Mutating a nanobody against a Paenibacillus heme-binding protein

The target, a heme-binding protein from Paenibacillus montanisoli: MSLTLAKHLLAASVHKAVLMGLRCDIAIADEGGNMVAFYRMDQARAGDIEVSQNKAWSSVALKMPTSVIAQMAQPGGDAYGINTTNNGRVVILGGGIPLRSRNKVIGGVGVSGGTSAQDAEVADAAVQAFHYLASHAT

The starting nanobody, numbered sequentially along the chain: EVQLVESGGGVVQPGGSLRLSCVASRIIVSLRYMAWYRQTPGNQRDWLATIDDDGSTAYADSVKGRFTVSRDNAKNTVYLQMNSLRPEDTALYYCRDLTGSYWGQGTLVTVSS

The two are predicted to dock like this:
Amino acid sequence: MSLTLAKHLLAASVHKAVLMGLRCDIAIADEGGNMVAFYRMDQARAGDIEVSQNKAWSSVALKMPTSVIAQMAQPGGDAYGINTTNNGRVVILGGGIPLRSRNKVIGGVGVSGGTSAQDAEVADAAVQAFHYLASHAT
Amino acid sequence: EVQLVESGGGVVQPGGSLRLSCVASRIIVSLRYMAWYRQTPGNQRDWLATIDDDGSTAYADSVKGRFTVSRDNAKNTVYLQMNSLRPEDTALYYCRDLTGSYWGQGTLVTVSS
Repeated sequence: MSLTLAKHLLAASVHKAVLMGLRCDIAIADEGGNMVAFYRMDQARAGDIEVSQNKAWSSVALKMPTSVIAQMAQPGGDAYGINTTNNGRVVILGGGIPLRSRNKVIGGVGVSGGTSAQDAEVADAAVQAFHYLASHAT
Repeated sequence: EVQLVESGGGVVQPGGSLRLSCVASRIIVSLRYMAWYRQTPGNQRDWLATIDDDGSTAYADSVKGRFTVSRDNAKNTVYLQMNSLRPEDTALYYCRDLTGSYWGQGTLVTVSS
């Protein structure tokens, strides 16, 4: 994950959030779950800052979308209670998506500011931009 | 706009089989966690099956051994093969992209004696 790539991904998610009428916090993490870049849209809620960063981290750390983590964490699910692990850092809300290159997680995107479904859509804009850039950069 | 379009629902006798299809646009299903859900009136949507981006599958206990999720990457389509159908399987069936949190409009399955 480079800063240049992270800035392109952030721009794609910001553009999507604007089209949806949302004010989001958007985070890009590397393969270690460390923050590379972060945008806070004007008037985005401060409470969503750490949530967006933890969604990016969760998707990298568990190598799956946070919407999938949320599905598994339902009562009776195999991952019920996972959100209490890692000092509560694991987020069981949609909006975190790992970025894969050659079947390896190289980073993650995290979005918070709308519903969990809207956050996932905004994060997916970064994922689609990532795949577009990967297919045209080489 | 991402679109998921389910088809293949209908009326079937108990013990029968149906195959549901979900054709996707604006996403590549082989890069996604794709899932099937169902809903009966007055209830929440129940998760049934997931196929992940590496082709691994998982099932709810209520459908294990009877339902199979699969995909055809060339057709950008996800399938749900439903065998040994029971009256309690009567529901509106939805395709979902879990990765981006997109839903289809659903296809109705009725199992009647």

All structures and effects on binding here are computed, so they are presumably reasonable guesses rather than measurements.

Q: What happens with tryptophan in place of the nanobody's Tyr33, which rests on the target's Pro65 and Val68, and glutamine in place of its Asp53, which forms a salt bridge with the target's Arg100?

A: The variant ranks better and becomes the running best. Trp33 extends its reach to the target's Met64, while Gln53 lies against Arg100 without a salt bridge. The larger ring may cover this nonpolar patch better, though either mutation could be responsible.

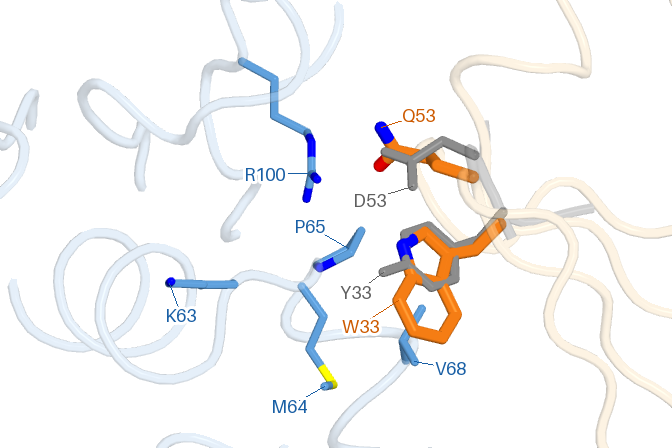
Trp33 and Gln53 near target Met64, Pro65, Val68 and Arg100, with old side chains gray, new ones orange and target residues blue. Each close-up shows one of several predicted models, with close polar atoms joined by dashes; the description keeps to bonds found in a majority of the models.

Q: Leu98 in CDR3 touches the target's Val68 and hydrogen-bonds to its Ser67 through the backbone. What about tyrosine there, plus serine in place of Ile28, asparagine in place of Thr50 and threonine in place of Ala58, three residues without lasting target contact?

A: This scores above the running best, and all four mutations are carried forward. Tyr98 keeps the backbone bond and spreads over the target's Ser67, Val68 and Gln71. Asn50 hydrogen-bonds to Gln71, while the nanobody's Tyr37 loses that bond and its Thr99 leaves the target's Pro65. Ser28 and Thr58 stay clear, so fuller coverage of this helix is the likeliest explanation.

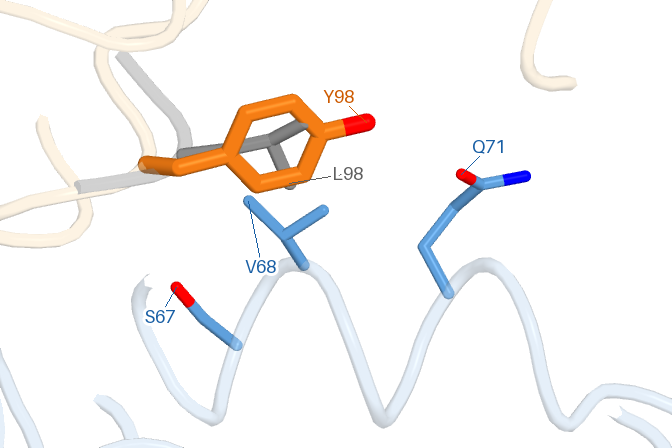
Tyrosine in place of Leu98, beside target Ser67, Val68 and Gln71.

Q: How does the nanobody fare with tyrosine in place of Arg26, which grazes the target's Gln128, and leucine in place of Asp54, which hydrogen-bonds to the target's Asn103?

A: It ranks about the same, and the running best stays. Both new side chains only brush those partners, suggesting that the lost hydrogen bond matters little.

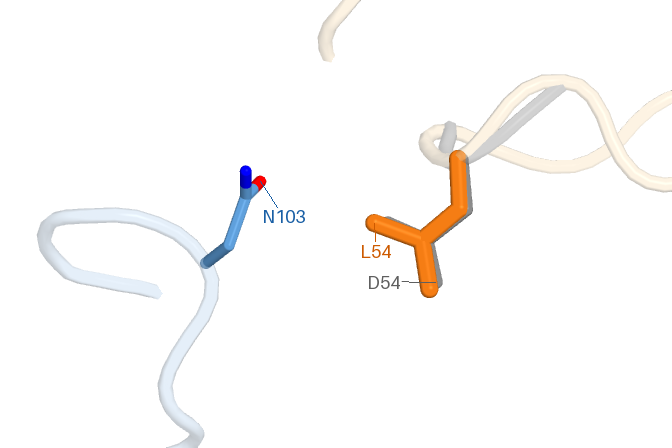
Leucine in place of Asp54, near target Asn103.

Q: Gln53 lies against the target's Arg100, and Ser101 against its Ala117. What follows from glutamate in place of Gln53 and valine in place of Ser101?

A: The calculation strongly disfavors the pair and gives no reliable binding arrangement. Glutamate might seem a natural partner for arginine, and the contacts do not explain the result.

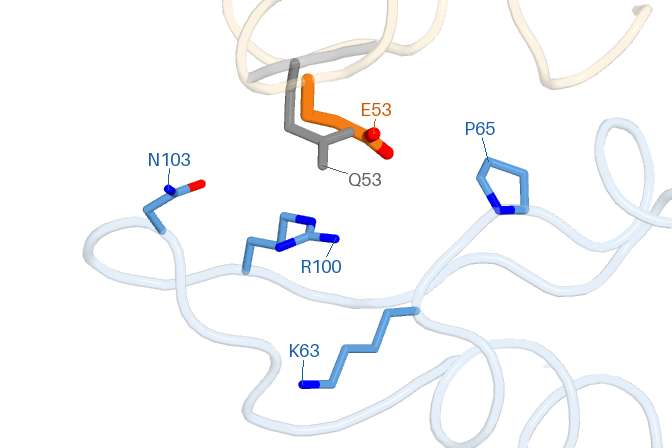
Glutamate in place of Gln53, laid onto the earlier design's pose near target Lys63, Pro65, Arg100 and Asn103.

Q: Arg32 in CDR1 forms a salt bridge with the target's Asp124. What about tyrosine there, with leucine in place of Trp33, leucine in place of Asn50 and histidine in place of Tyr98, which together cover the target from Met64 to Gln71?

A: The variant scores far below the running best, and its placement is uncertain. Removing a charge, a hydrogen-bonding amide and ring surface together probably costs too much, but the blame cannot be divided.

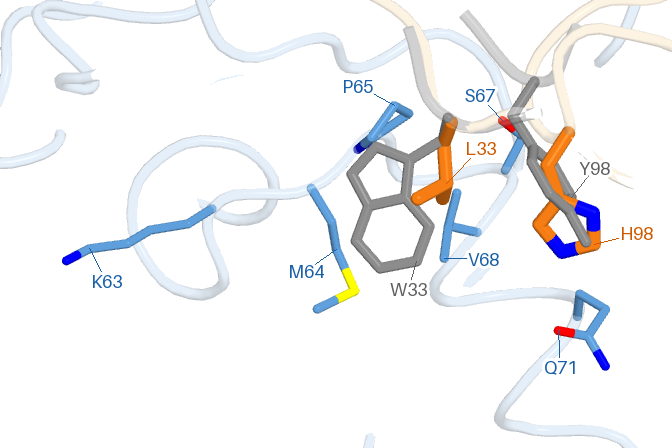
His98 and Leu33, laid onto the earlier design's pose near target Met64, Pro65, Ser67, Val68 and Gln71.

Q: What comes of serine in place of Tyr98, which covers the target's Ser67, Val68 and Gln71, and arginine in place of Gly100, which skims its Ala117, Ala120, Glu121 and Asp124?

A: The combination is expected to reduce affinity and is dropped. The nanobody's new Arg100 forms salt bridges with the target's Glu121 and Asp124, and its Asp54 switches from the target's Asn103 to the target's Arg100. However, Ser98 keeps only the backbone bond, and the nanobody's Tyr102 loses Asp124. The added charge pairs apparently cannot repay the lost aromatic contacts.

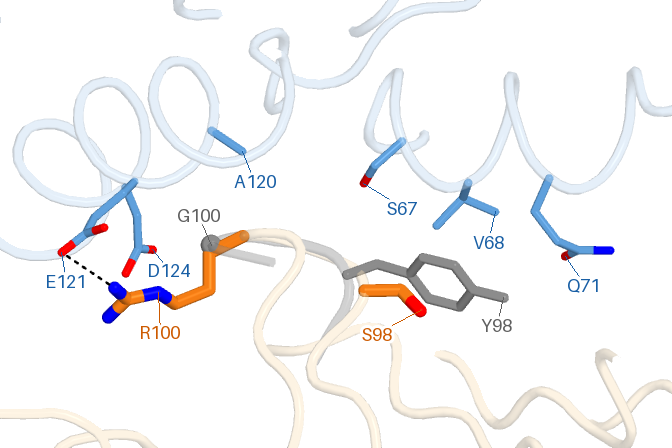
Arg100 and Ser98 with target Ser67, Val68, Gln71, Ala120, Glu121 and Asp124.

Q: Suppose three starting residues return along the target's Met64 to Gln71 stretch: tyrosine in place of Trp33, threonine in place of Asn50 and leucine in place of Tyr98. How does that fare with valine in place of Ser101, next to the target's Ala117?

A: It ranks far worse. Tyr33 gives up the target's Met64, and positions 50 and 98 both lose its Gln71, although Val101 adds a contact with its Ala120. This supports the value of the three earlier mutations as a group, but valine may share the blame.

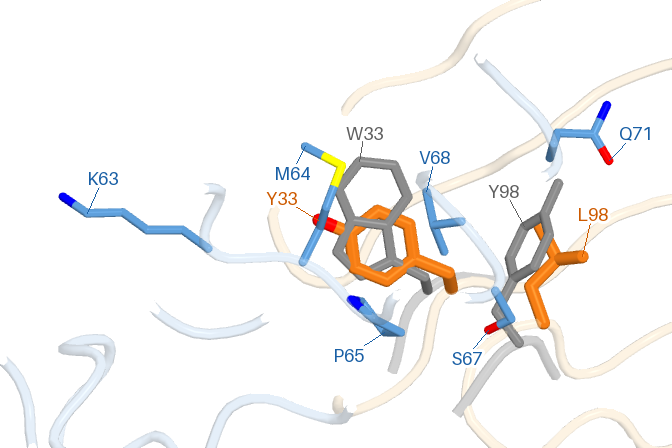
Tyr33 and Leu98 beside target Met64, Pro65, Ser67, Val68 and Gln71.

Q: What about asparagine in place of Arg32, the partner of the target's Asp124, and isoleucine in place of Tyr98, which lies over its Ser67, Val68 and Gln71?

A: A large drop in affinity is predicted, with no dependable model of the complex. Asparagine cannot form the salt bridge and isoleucine lacks the broad ring, so either loss could contribute.

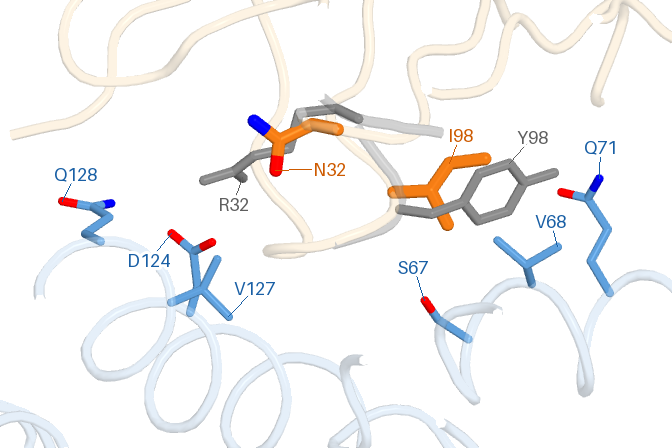
Ile98 and Asn32 with target Ser67, Val68, Gln71, Asp124, Val127 and Gln128.

Q: What is the effect of lysine in place of Arg32, opposite the target's Asp124, and tyrosine in place of Trp33, on its Met64, Pro65 and Val68?

A: The variant scores far below the running best and cannot be placed reliably. Tyr33 allowed a defined arrangement in earlier designs, so suspicion falls on lysine. It keeps the charge but lacks arginine's flat, hydrogen-bond-rich tip.

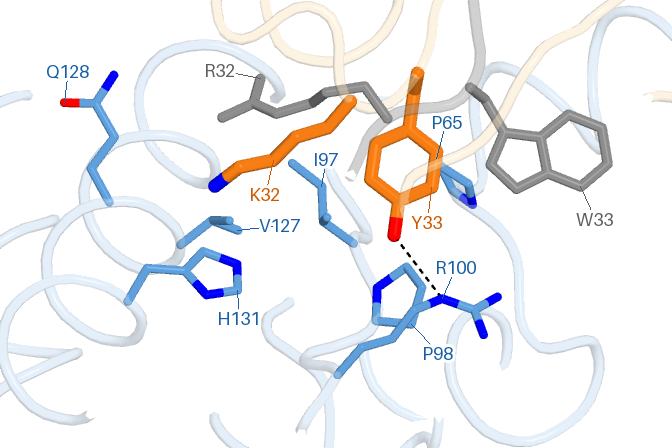
Tyr33 and Lys32 near target Pro65, Ile97, Arg100, Val127, Gln128 and His131.

Q: Leu31 just brushes the target's His131. What happens with tyrosine in place of Leu31 and isoleucine in place of Arg32, which pairs with the target's Asp124?

A: This is heavily disfavored by the calculation, and the binding geometry is unresolved. Isoleucine offers the aspartate no partner, a plausible cause that leaves tyrosine's own effect unknown.

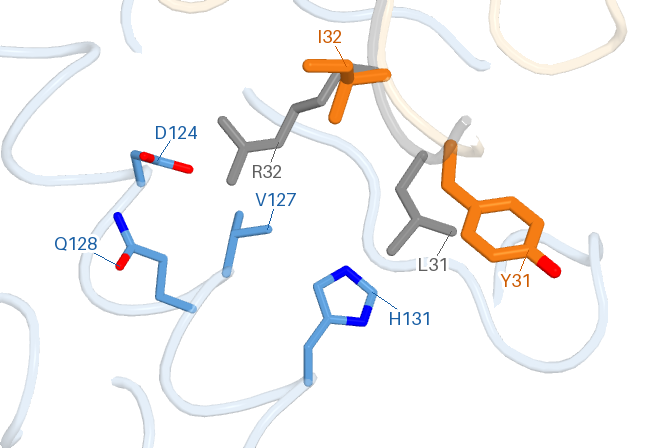
Tyr31 and Ile32, laid onto the earlier design's pose near target Asp124, Val127, Gln128 and His131.

Q: Tyr102 leans on the target's Glu121 and hydrogen-bonds to its Asp124, as Arg32's salt-bridge partner. How about methionine in place of Tyr102 and tyrosine in place of Arg32, with alanine in place of Asn50 and asparagine in place of Tyr98, both contacts of the target's Gln71?

A: The variant ranks far worse, without a trustworthy placement. It probably weakens the hold around Asp124 and Gln71 at once.

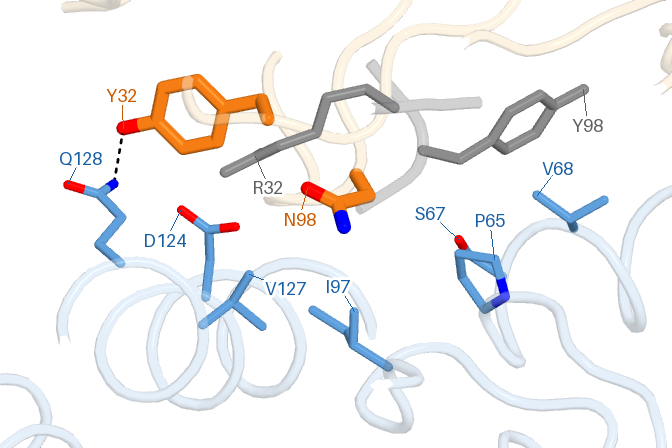
Asn98 and Tyr32 with target Ser67, Val68, Asp124, Val127 and Gln128.

Q: What about lysine in place of Arg96, which grazes the target's Ser67, and tryptophan in place of Tyr98, which covers its Ser67, Val68 and Gln71?

A: Affinity is expected to fall sharply. Lys96 makes no lasting contact, and Trp98 keeps the backbone bond, Val68 and Gln71 but no longer lies against Ser67. The nanobody's Trp47 and Asn50 lose Gln71, while its Tyr37 regains it. The bulkier ring may disturb this cluster, though lysine could also contribute.

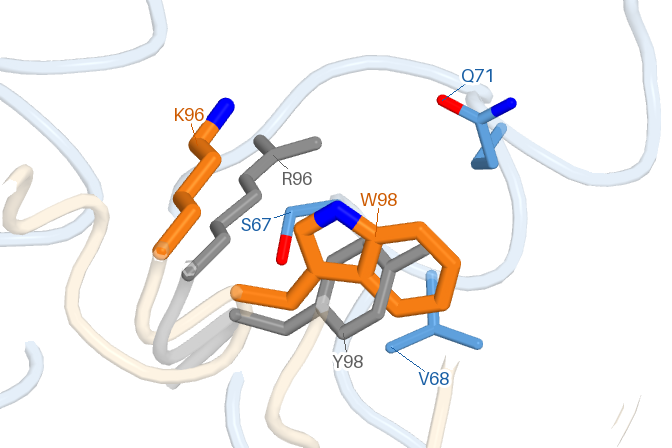
Trp98 and Lys96 near target Ser67, Val68 and Gln71.

Q: How does leucine in place of Arg32, paired with the target's Asp124, combine with glutamine in place of Tyr98, set against its Ser67, Val68 and Gln71?

A: The result scores far below the running best, with no convincing arrangement on the target. Losing both salt bridge and ring is again the likely reason.

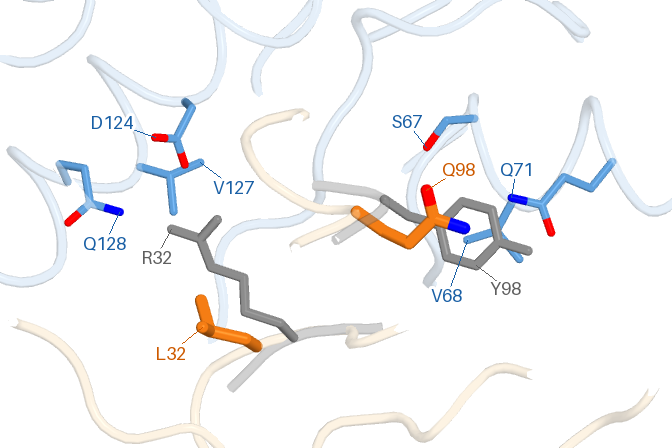
Gln98 and Leu32 with target Ser67, Val68, Gln71, Asp124, Val127 and Gln128.

Q: What follows from isoleucine in place of Val29, which has no lasting target contact, and phenylalanine in place of Leu31, which brushes the target's His131?

A: The calculation favors this variant, and it becomes the running best. Phe31 settles against His131, and the nanobody's Thr99 gains the target's Val127. A flat ring plausibly suits histidine, although Ile29, still clear of the target, might help shape the loop.

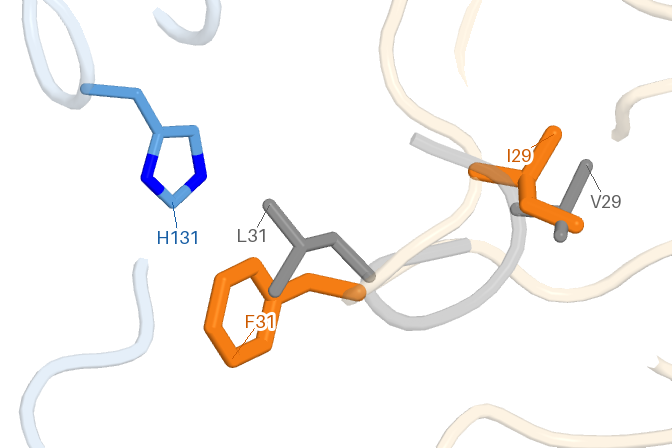
Phe31 and Ile29, shown with target His131.

Q: What about aspartate in place of Arg32 and tryptophan in place of Tyr102, both partners of the target's Asp124?

A: The variant ranks far worse, and its placement is uncertain. Aspartate would probably repel Asp124, and tryptophan lacks tyrosine's hydrogen-bonding hydroxyl.

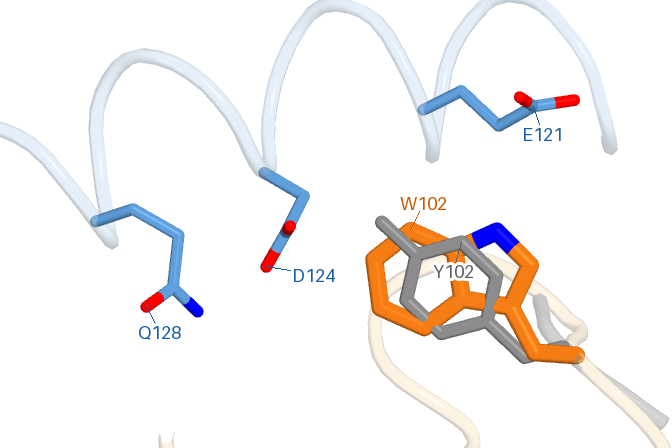
Tryptophan in place of Tyr102, near target Glu121, Asp124 and Gln128.

The best design overall ranks far better than the start and has a confidently predicted interface. It carries Ser28, Ile29, Phe31, Trp33, Asn50, Gln53, Thr58 and Tyr98: EVQLVESGGGVVQPGGSLRLSCVASRISISFRWMAWYRQTPGNQRDWLANIDQDGSTTYADSVKGRFTVSRDNAKNTVYLQMNSLRPEDTALYYCRDYTGSYWGQGTLVTVSS

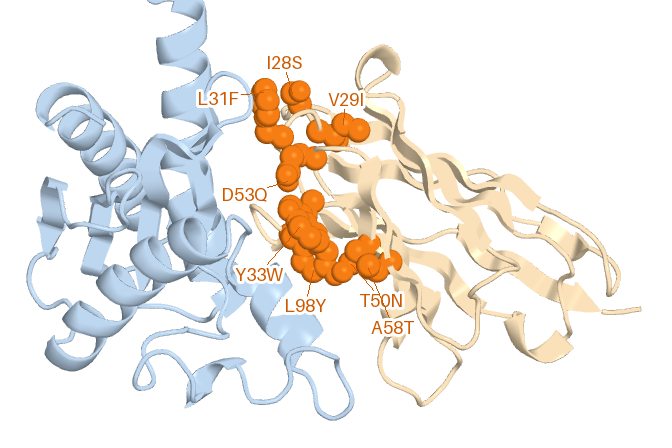
The final complex, with the target pale blue, the nanobody pale orange and side chains that differ from the start as orange spheres.

Q: What does this target want from a binder?

A: The predictions favor arginine at nanobody position 32, paired with the target's Asp124, and Tyr102 hydrogen-bonding to the same aspartate. Every variant replacing Arg32 ranks far worse, even with lysine, though each also carries another mutation.

They also favor aromatic coverage: Trp33 over the target's Met64, Pro65, Val68 and Met72, Tyr98 along its Ser67, Val68 and Gln71, and Phe31 against its His131. The nanobody's Trp47 and the amide of its Asn50 hold Gln71. Its Gln53 meets the target's Arg100, its Thr99 the target's Ile97 and Val127, and its small Ser101 the target's Ala117. Nanobody positions 26 and 54 appear tolerant.

The calculation disfavors variants that replace Tyr98 with anything tried, smaller or larger, shrink Trp33, or put valine at 101, although none of these mutations is tested alone. Extra salt bridges are not expected to make up for lost aromatic coverage.